# Mutational analysis of a nanobody designed against a DUF2922 protein

The target was a DUF2922 domain-containing protein from Eubacteriales.

Target sequence: MAKSLIMVFQNEAGKNVSISIPNVKDEITENDVKVVMQNIIEKNIFTSTGGDLITIMSAQVVNRDVQELSVR

Starting nanobody, numbered sequentially like the target: EVQLVESGGGQVETGGSLRLSCQASGSVSSILLMAWFRQRPGKEREFVATILSGNDRTTYGSSVKGRFTISRDNAKSTVYLQMNSLKPEDTAVYYCYALMLRSESWGQGTQVTVSS

The predicted pose of the binder on its target:
Amino acid sequence: MAKSLIMVFQNEAGKNVSISIPNVKDEITENDVKVVMQNIIEKNIFTSTGGDLITIMSAQVVNRDVQELSVR
Amino acid sequence: EVQLVESGGGQVETGGSLRLSCQASGSVSSILLMAWFRQRPGKEREFVATILSGNDRTTYGSSVKGRFTISRDNAKSTVYLQMNSLKPEDTAVYYCYALMLRSESWGQGTQVTVSS
């Protein structure tokens, strides 16, 4: 069971850039993600072909549940 | 809490290579990404390379792309920076960085000196 954090930014060229982090174990709140995304922008931690990330666009948490089926 | 310890710095001639290591300890499963920054003499700390946790996605600063490679050994909780084709401009203190959901950590830094 994996929880993924997907963060979408806009770069200097006006293109959306998505950063996906799989297997986040911690409880995730909206404020936590906002602070993380702001930090990524402020520290210029991520670059893209269209320049620096400058705008927060969206974020989502994706939960994936797997039910194994018995097929023997 | 995550602690970071860098190693592998030193002096090397122009055109040479070095590999930096950063070992993470503590709550390492909480790390969202790890990165290398550097601070050149008289300059502000600048981004060098990033690697995301849980996948192989990496990004690089424009001045090092094609020459530096960030990689990870999950079994050792260690991130590497392979630095090739070194130039005098690469002389700096290199810092390891880790970002967690609610905190961040910096290493103490390791000096890299590239002589002409």

All structures and outcomes here were computed, and no affinity was measured.

## Step 1. V28T+S53V+D56G+R57E

Relative to the starting design, the first lead, V28T+S53V+D56G+R57E brought a large loss in predicted binding. In CDR2, R57 had hydrogen-bonded to the backbone of target S18 and lain against target F46, whereas E57 made no lasting contact. The other mutated positions had contributed little, but hydrogen bonds to target D26, S20 and T47 also vanished. No single mutation could be blamed.

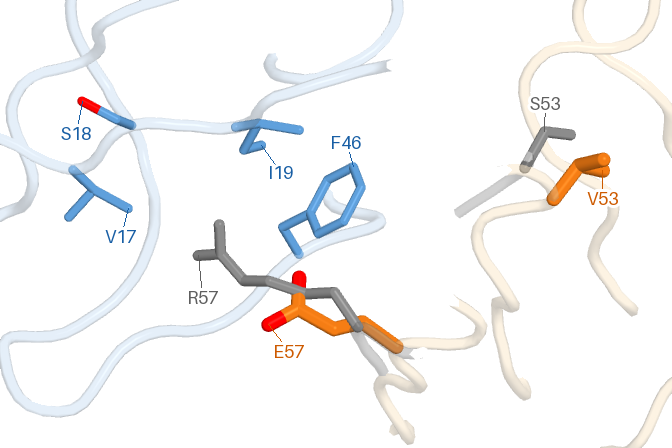
R57E and S53V near target S18, I19 and F46, with old side chains gray, new ones orange and target residues blue. The close-ups each come from a single predicted structure, whose polar contacts are dashed; some don't hold up in repeat predictions, and the text doesn't count them.

## Step 2. L52W+R57H+L101Y+E104M

Between the current lead and L52W+R57H+L101Y+E104M, the lead was by far the better predicted binder. The variant could not be placed reliably on the target. Large aromatics replaced L52, which had rested on target I19 and F46, and L101, which had met target I28 and D32. Crowding was plausible, although E104M also removed the charge that paired with target K43.

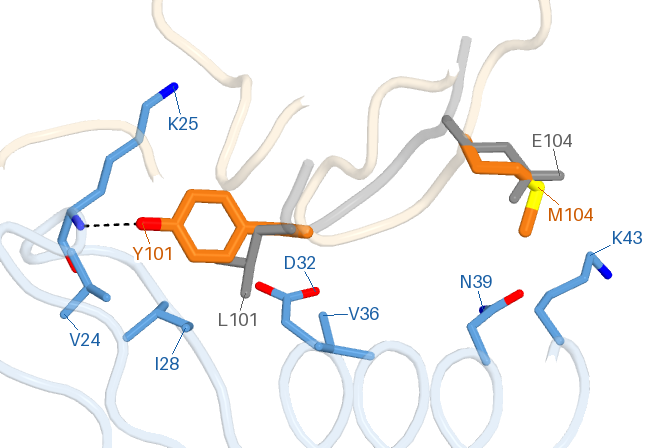
L101Y and E104M near target I28, D32, N39 and K43.

## Step 3. L32P+L52D+N55D+R57M

With L32P+L52D+N55D+R57M, the modelled interaction suffered severely, and no dependable complex emerged. In CDR1, L32 had covered target I21, V24 and V36, a patch that proline would struggle to reach. L52D put a charge beside hydrophobic target residues, while the other mutations altered side chains that had hydrogen-bonded to the backbone of target S18 and S20.

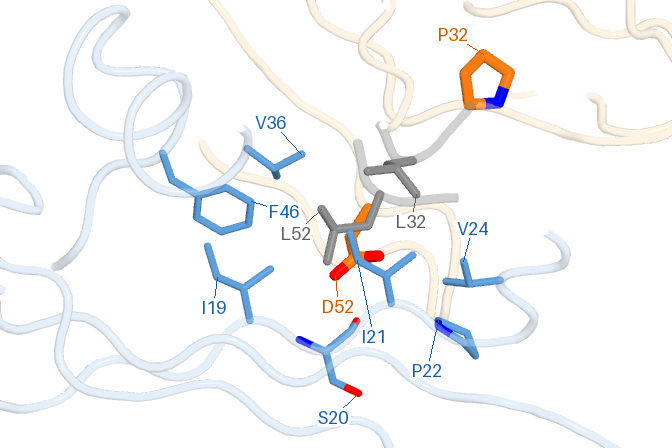
L32P and L52D, overlaid on the lead's pose, near target I19, I21, V24, V36 and F46.

## Step 4. T59L+Y97S+M100L+R102H

Computationally, the nanobody carrying T59L+Y97S+M100L+R102H bound much less favorably than the current lead. Its position on the target was uncertain. In CDR3, serine lacked the ring that Y97 had laid against target K43 and I45, and the mostly neutral histidine was probably a poor substitute for R102 in its salt bridge with target D32.

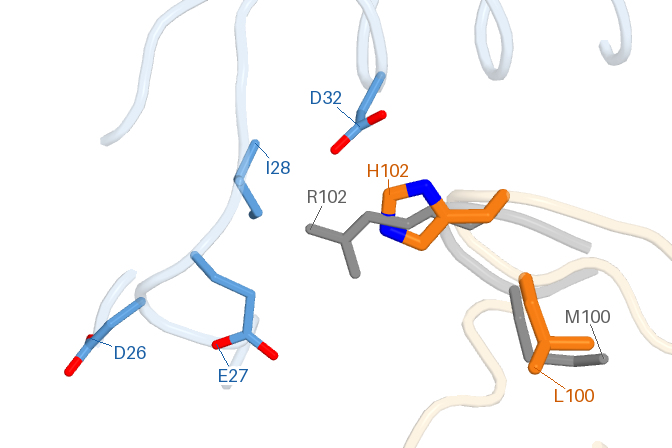
R102H and M100L near target D26, E27, I28 and D32.

## Step 5. L52G+G54N+T59Y

The predicted consequence of L52G+G54N+T59Y was greatly weakened binding, without a credible arrangement of the chains. L52 and T59 had both touched target F46, so this variant stripped one partner of its side chain and enlarged the other. G54N may also have restricted the CDR2 backbone near target P22.

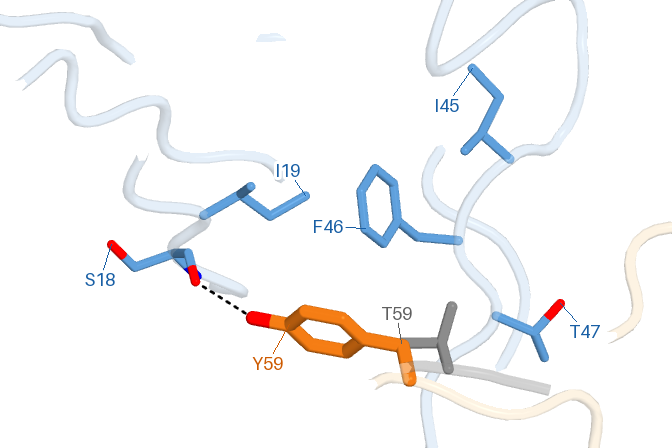
T59Y near target I45, F46 and T47.

## Step 6. R102V

Against the current lead, the predicted outcome for R102V was a large loss. Valine still touched target D32, but gave up the arginine's salt bridge to it and hydrogen bond to the backbone of target E27. Hydrogen bonds from nanobody S30 and N55 disappeared too. This acidic region of the target appeared to need a long, positively charged partner, for which simple contact was no substitute.

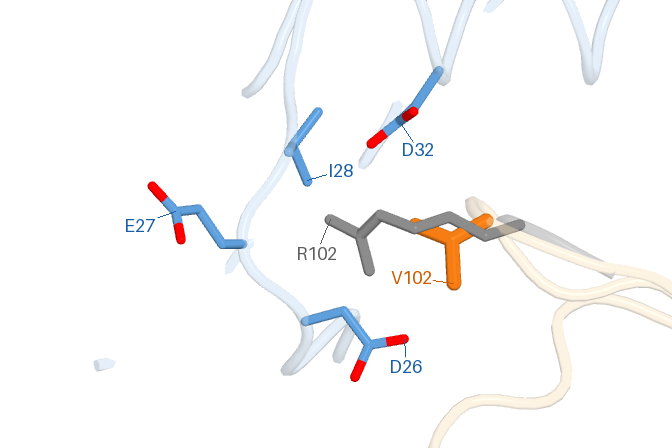
R102V near target E27 and D32.

## Step 7. L33M+L99D+L101F

The current lead was expected to bind far better than L33M+L99D+L101F, whose complex was poorly defined. L99 had sat against I40 on the target helix, where aspartate would pay heavily for shedding water. That was a plausible cause, but the reshaping of L33 beside target I45 and L101 beside target I28 could also have contributed.

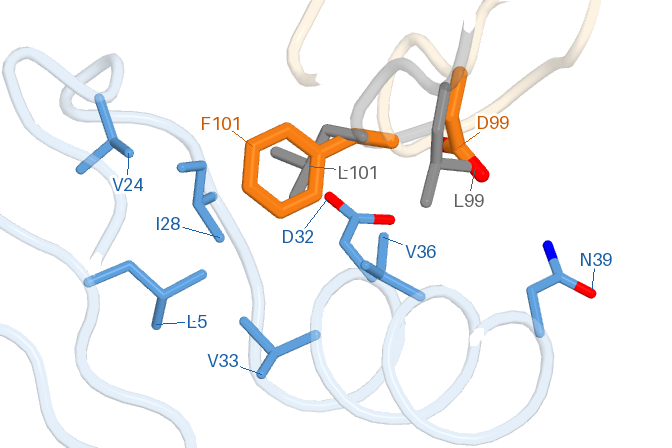
L101F and L99D near target I28, D32, V36 and N39.

## Step 8. L33F+T50H+Y97D

The computed interaction deteriorated sharply with L33F+T50H+Y97D, leaving no trustworthy binding geometry. All three original residues had touched target I45, and T50 had also hydrogen-bonded to its backbone. Introducing two rings and a negative charge around this hydrophobic loop residue probably spoiled the fit.

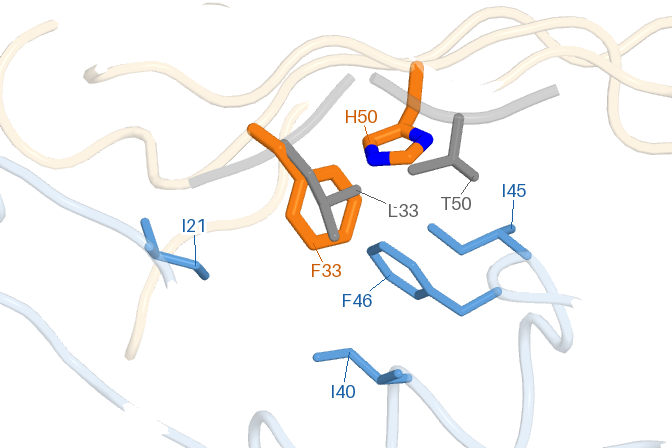
L33F and T50H near target I21, I40, I45 and F46.

## Step 9. Y97N

In the calculations, Y97N bound less favorably than the current lead. Tyrosine had lain against target K43 and I45, whereas the shorter asparagine kept no stable contact. The backbone hydrogen bond between nanobody Y60 and target T47 was also lost. The ring's reach and broad surface seemed to matter here.

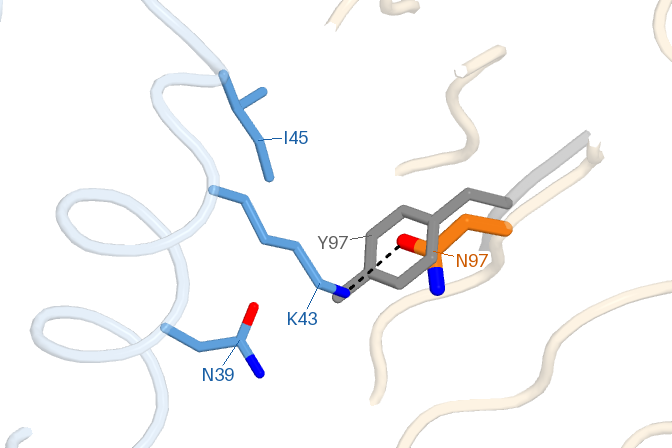
Y97N near target N39, K43 and I45.

## Step 10. L32G+L52M+L101P+R102N

The set L32G+L52M+L101P+R102N greatly weakened predicted binding, and the variant found no convincing placement. It removed the leucine covering target I21, V24 and V36, along with the positive charge facing target D32. Proline may also have distorted CDR3. Among these changes, the milder L52M could not be judged.

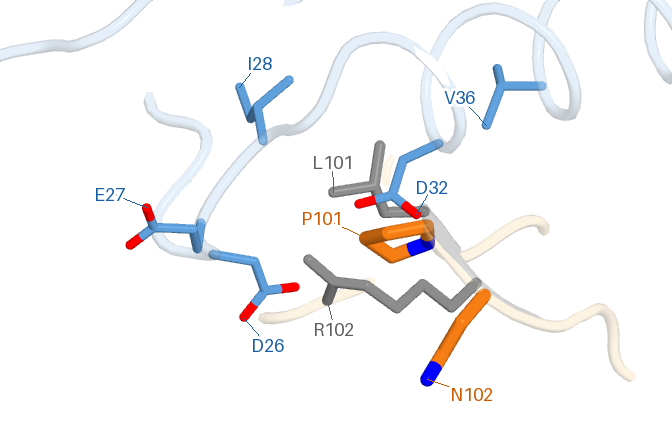
L101P and R102N, overlaid on the lead's pose, near target E27, I28 and D32.

## Step 11. L32P

Compared with the current lead, L32P alone produced a large predicted loss. No reliable complex remained, so this mutation could by itself have accounted for step 3. Proline may have uncovered the patch formed by target I21, V24 and V36, bent CDR1 out of shape, or both.

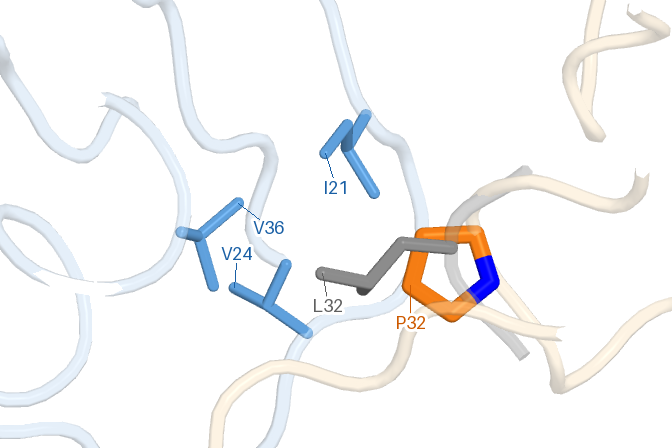
L32P near target I21, V24 and V36.

## Step 12. L32N+G54N+L99I

Of the current lead and L32N+G54N+L99I, the lead was predicted to bind much better. N54 reached target P22, and I99 added target N39 to its contact with I40. However, polar N32 lost the hydrophobic patch, and framework F47 left target N44 and T47. The result was consistent with a need for leucine's nonpolar bulk at position 32, though it did not isolate that effect.

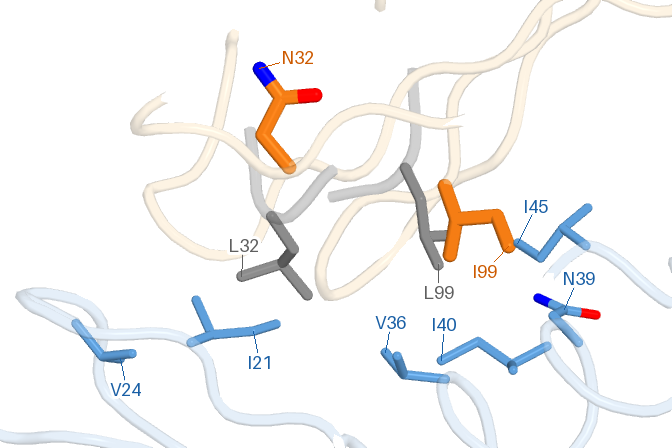
L99I and L32N near target I21, V24, V36, N39 and I40.

## Step 13. L101N

The modelled interaction suffered badly from L101N. Asparagine touched target I28 and D32 just as leucine had, but hydrogen bonds from nanobody S30 to target D26 and from E104 to target N39 were lost. The local contacts alone did not explain the decline; a polar amide was probably a poor match for the isoleucine.

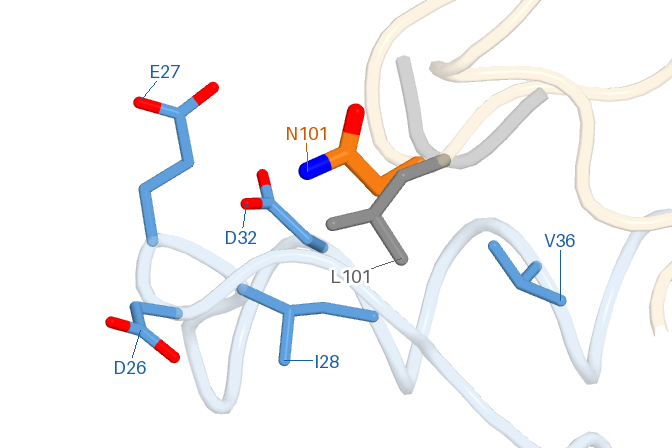
L101N near target I28, D32 and V36.

## Step 14. S30W+R102H+E104K

Computationally, S30W+R102H+E104K compared very unfavorably with the current lead. W30 rested on target D26 where serine had hydrogen-bonded, and H102 offered target D32 a hydrogen bond in place of a salt bridge. K104 only grazed target N39 and put a like charge near target K43. Losing the charge pairing at both ends of the helical contact was a likely cause.

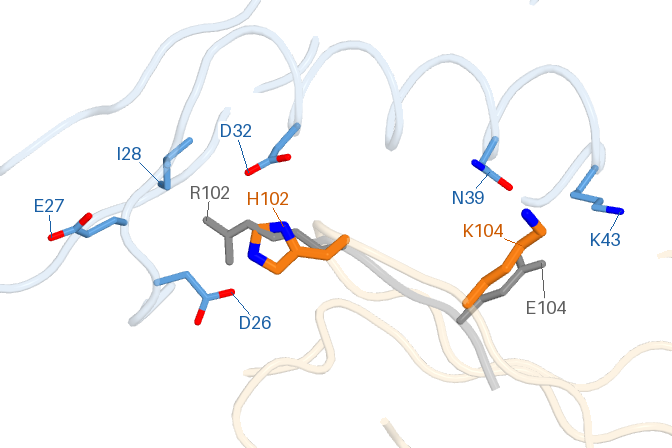
R102H and E104K near target E27, D32, N39 and K43.

## Step 15. E104L

The consequence of E104L was weaker predicted binding. Glutamate had hydrogen-bonded to target N39 and formed a salt bridge with target K43, while leucine merely brushed N39. Nanobody Y97 also lost touch with K43. The carboxylate thus appeared useful even when its replacement brought no charge repulsion.

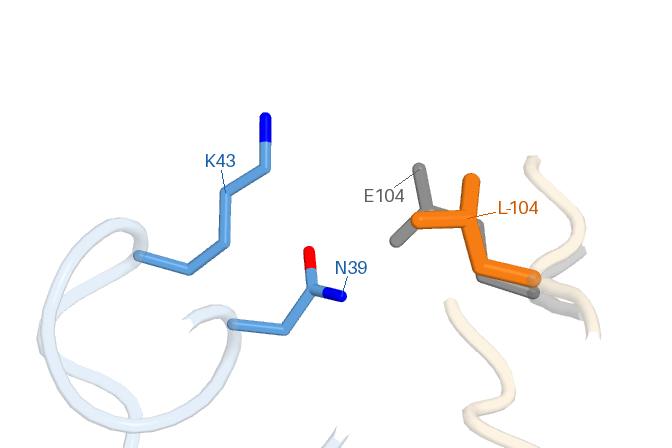
E104L near target N39 and K43.

## Step 16. T59H

For T59H, the predicted outcome was a gain, and the variant became the current lead. Threonine had touched only target F46. Histidine extended along target F46, T47 and S48 and hydrogen-bonded to the backbone of F46 and T47. Its compact, polar ring apparently suited this loop well enough to outweigh the lost hydrogen bonds from nanobody T50 and Y60.

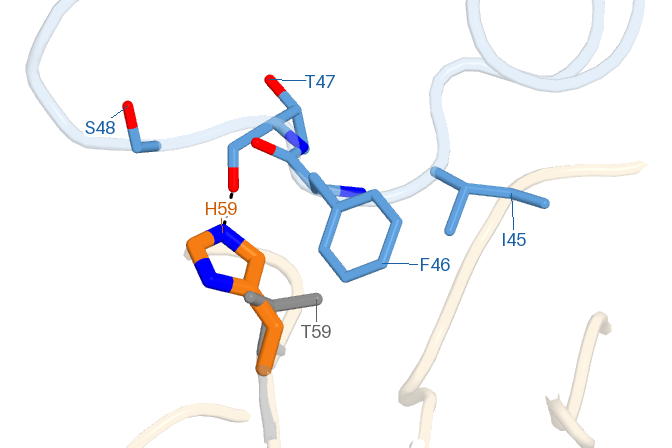
T59H near target F46, T47 and S48.

## Step 17. S30R+L52I+N55S+L99M

Between the current lead and S30R+L52I+N55S+L99M, the variant was the better predicted binder and was carried forward. R30 formed a salt bridge with target D26, which serine had only skimmed in that lead. I52 kept target F46 and exchanged I19 for I21, while S55 loosened its contact with target P22. M99 stayed on target N39 and I40, and nanobody Y97 gained a hydrogen bond to N39, although L32 left target V36. The new charge pair was a plausible contributor, but was not tested alone.

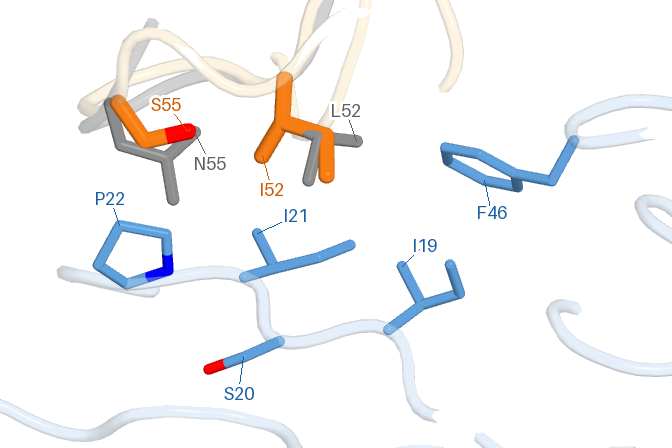
L52I and N55S near target I19, I21, P22 and F46.

## Step 18. R30S+S55N+H59T

The predicted interaction suffered with the reversions R30S+S55N+H59T, so the current lead was retained. The salt bridge to target D26 disappeared. N55 hydrogen-bonded to the backbone of target S20, and T59 and T50 to that of target I45, yet these bonds did not compensate. This supported keeping R30, S55 and H59 as a group.

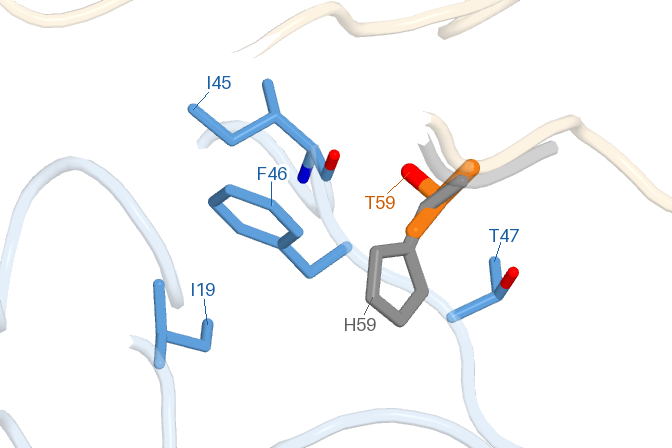
H59T near target I45, F46 and T47.

## Step 19. L33I+M34T+R57E

Computationally, L33I+M34T+R57E bound more favorably than the current lead and replaced it. L33 had touched target I45 and F46, whereas I33 also reached I21 and I40, suggesting that its branching better fitted this hydrophobic cluster. Position 34 remained out of contact. E57 gave up the hydrogen bond to target S18, while nanobody T50 and H59 gained bonds to target I45 and T47. Credit could not be apportioned, but R57E, also present in step 1, was evidently tolerable in this background.

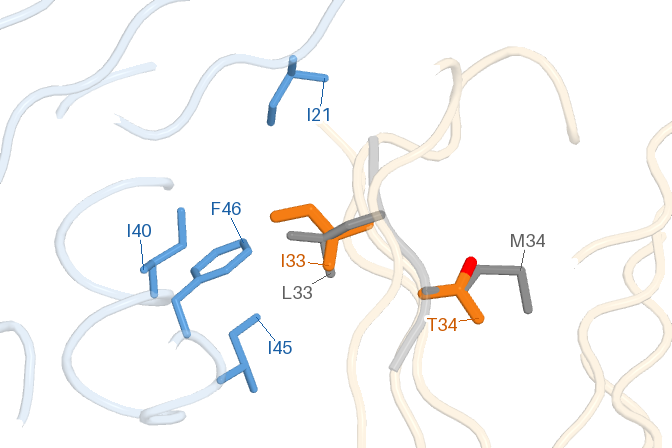
L33I and M34T near target I21, I40, I45 and F46.

## The final design and the target's preferences

The best design, from step 19, carried S30R+L33I+M34T+L52I+N55S+R57E+T59H+L99M. It had a confidently modelled interface and was predicted to bind far better than the starting nanobody.

Final sequence: EVQLVESGGGQVETGGSLRLSCQASGSVSRILITAWFRQRPGKEREFVATIISGSDETHYGSSVKGRFTISRDNAKSTVYLQMNSLKPEDTAVYYCYAMMLRSESWGQGTQVTVSS

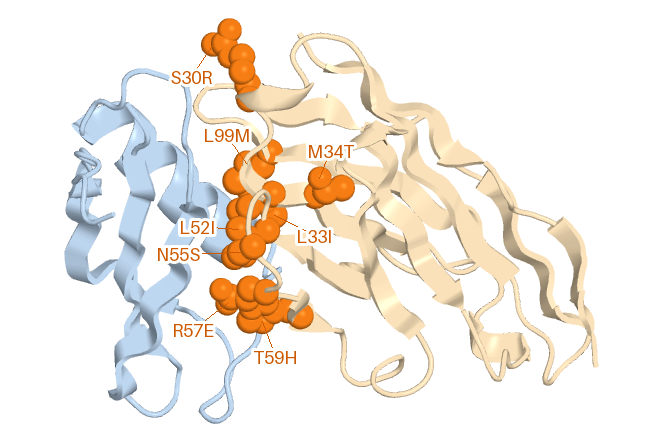
The final complex, with the target pale blue, the nanobody pale orange and side chains that differ from the start as orange spheres.

The predictions favored a nonpolar center. Nanobody L32, I33, I52 and M99 together covered target I21, V24, I40, I45 and F46, while L101 met target I28 and Y97 lay against target K43. Framework F37, F47 and W106 added cover around target K43 and I45, but were never varied.

Around this center, the predictions favored matched charges and hydrogen bonds: arginine at 102 for target D32, glutamate at 104 for target N39 and K43, and histidine at 59 for the target's F46–T47 loop. Arginine at 30, facing target D26, and isoleucine at 33 were supported only as parts of combinations.

The clearest changes to avoid were proline at 32, asparagine at 97 or 101, and nonpolar replacements for the charges at 102 and 104, each of which lowered predicted binding alone. Aromatics at 33, 52 or 101 and aspartate at 52, 97 or 99 appeared only in unfavorable combinations, so the case against them was less certain.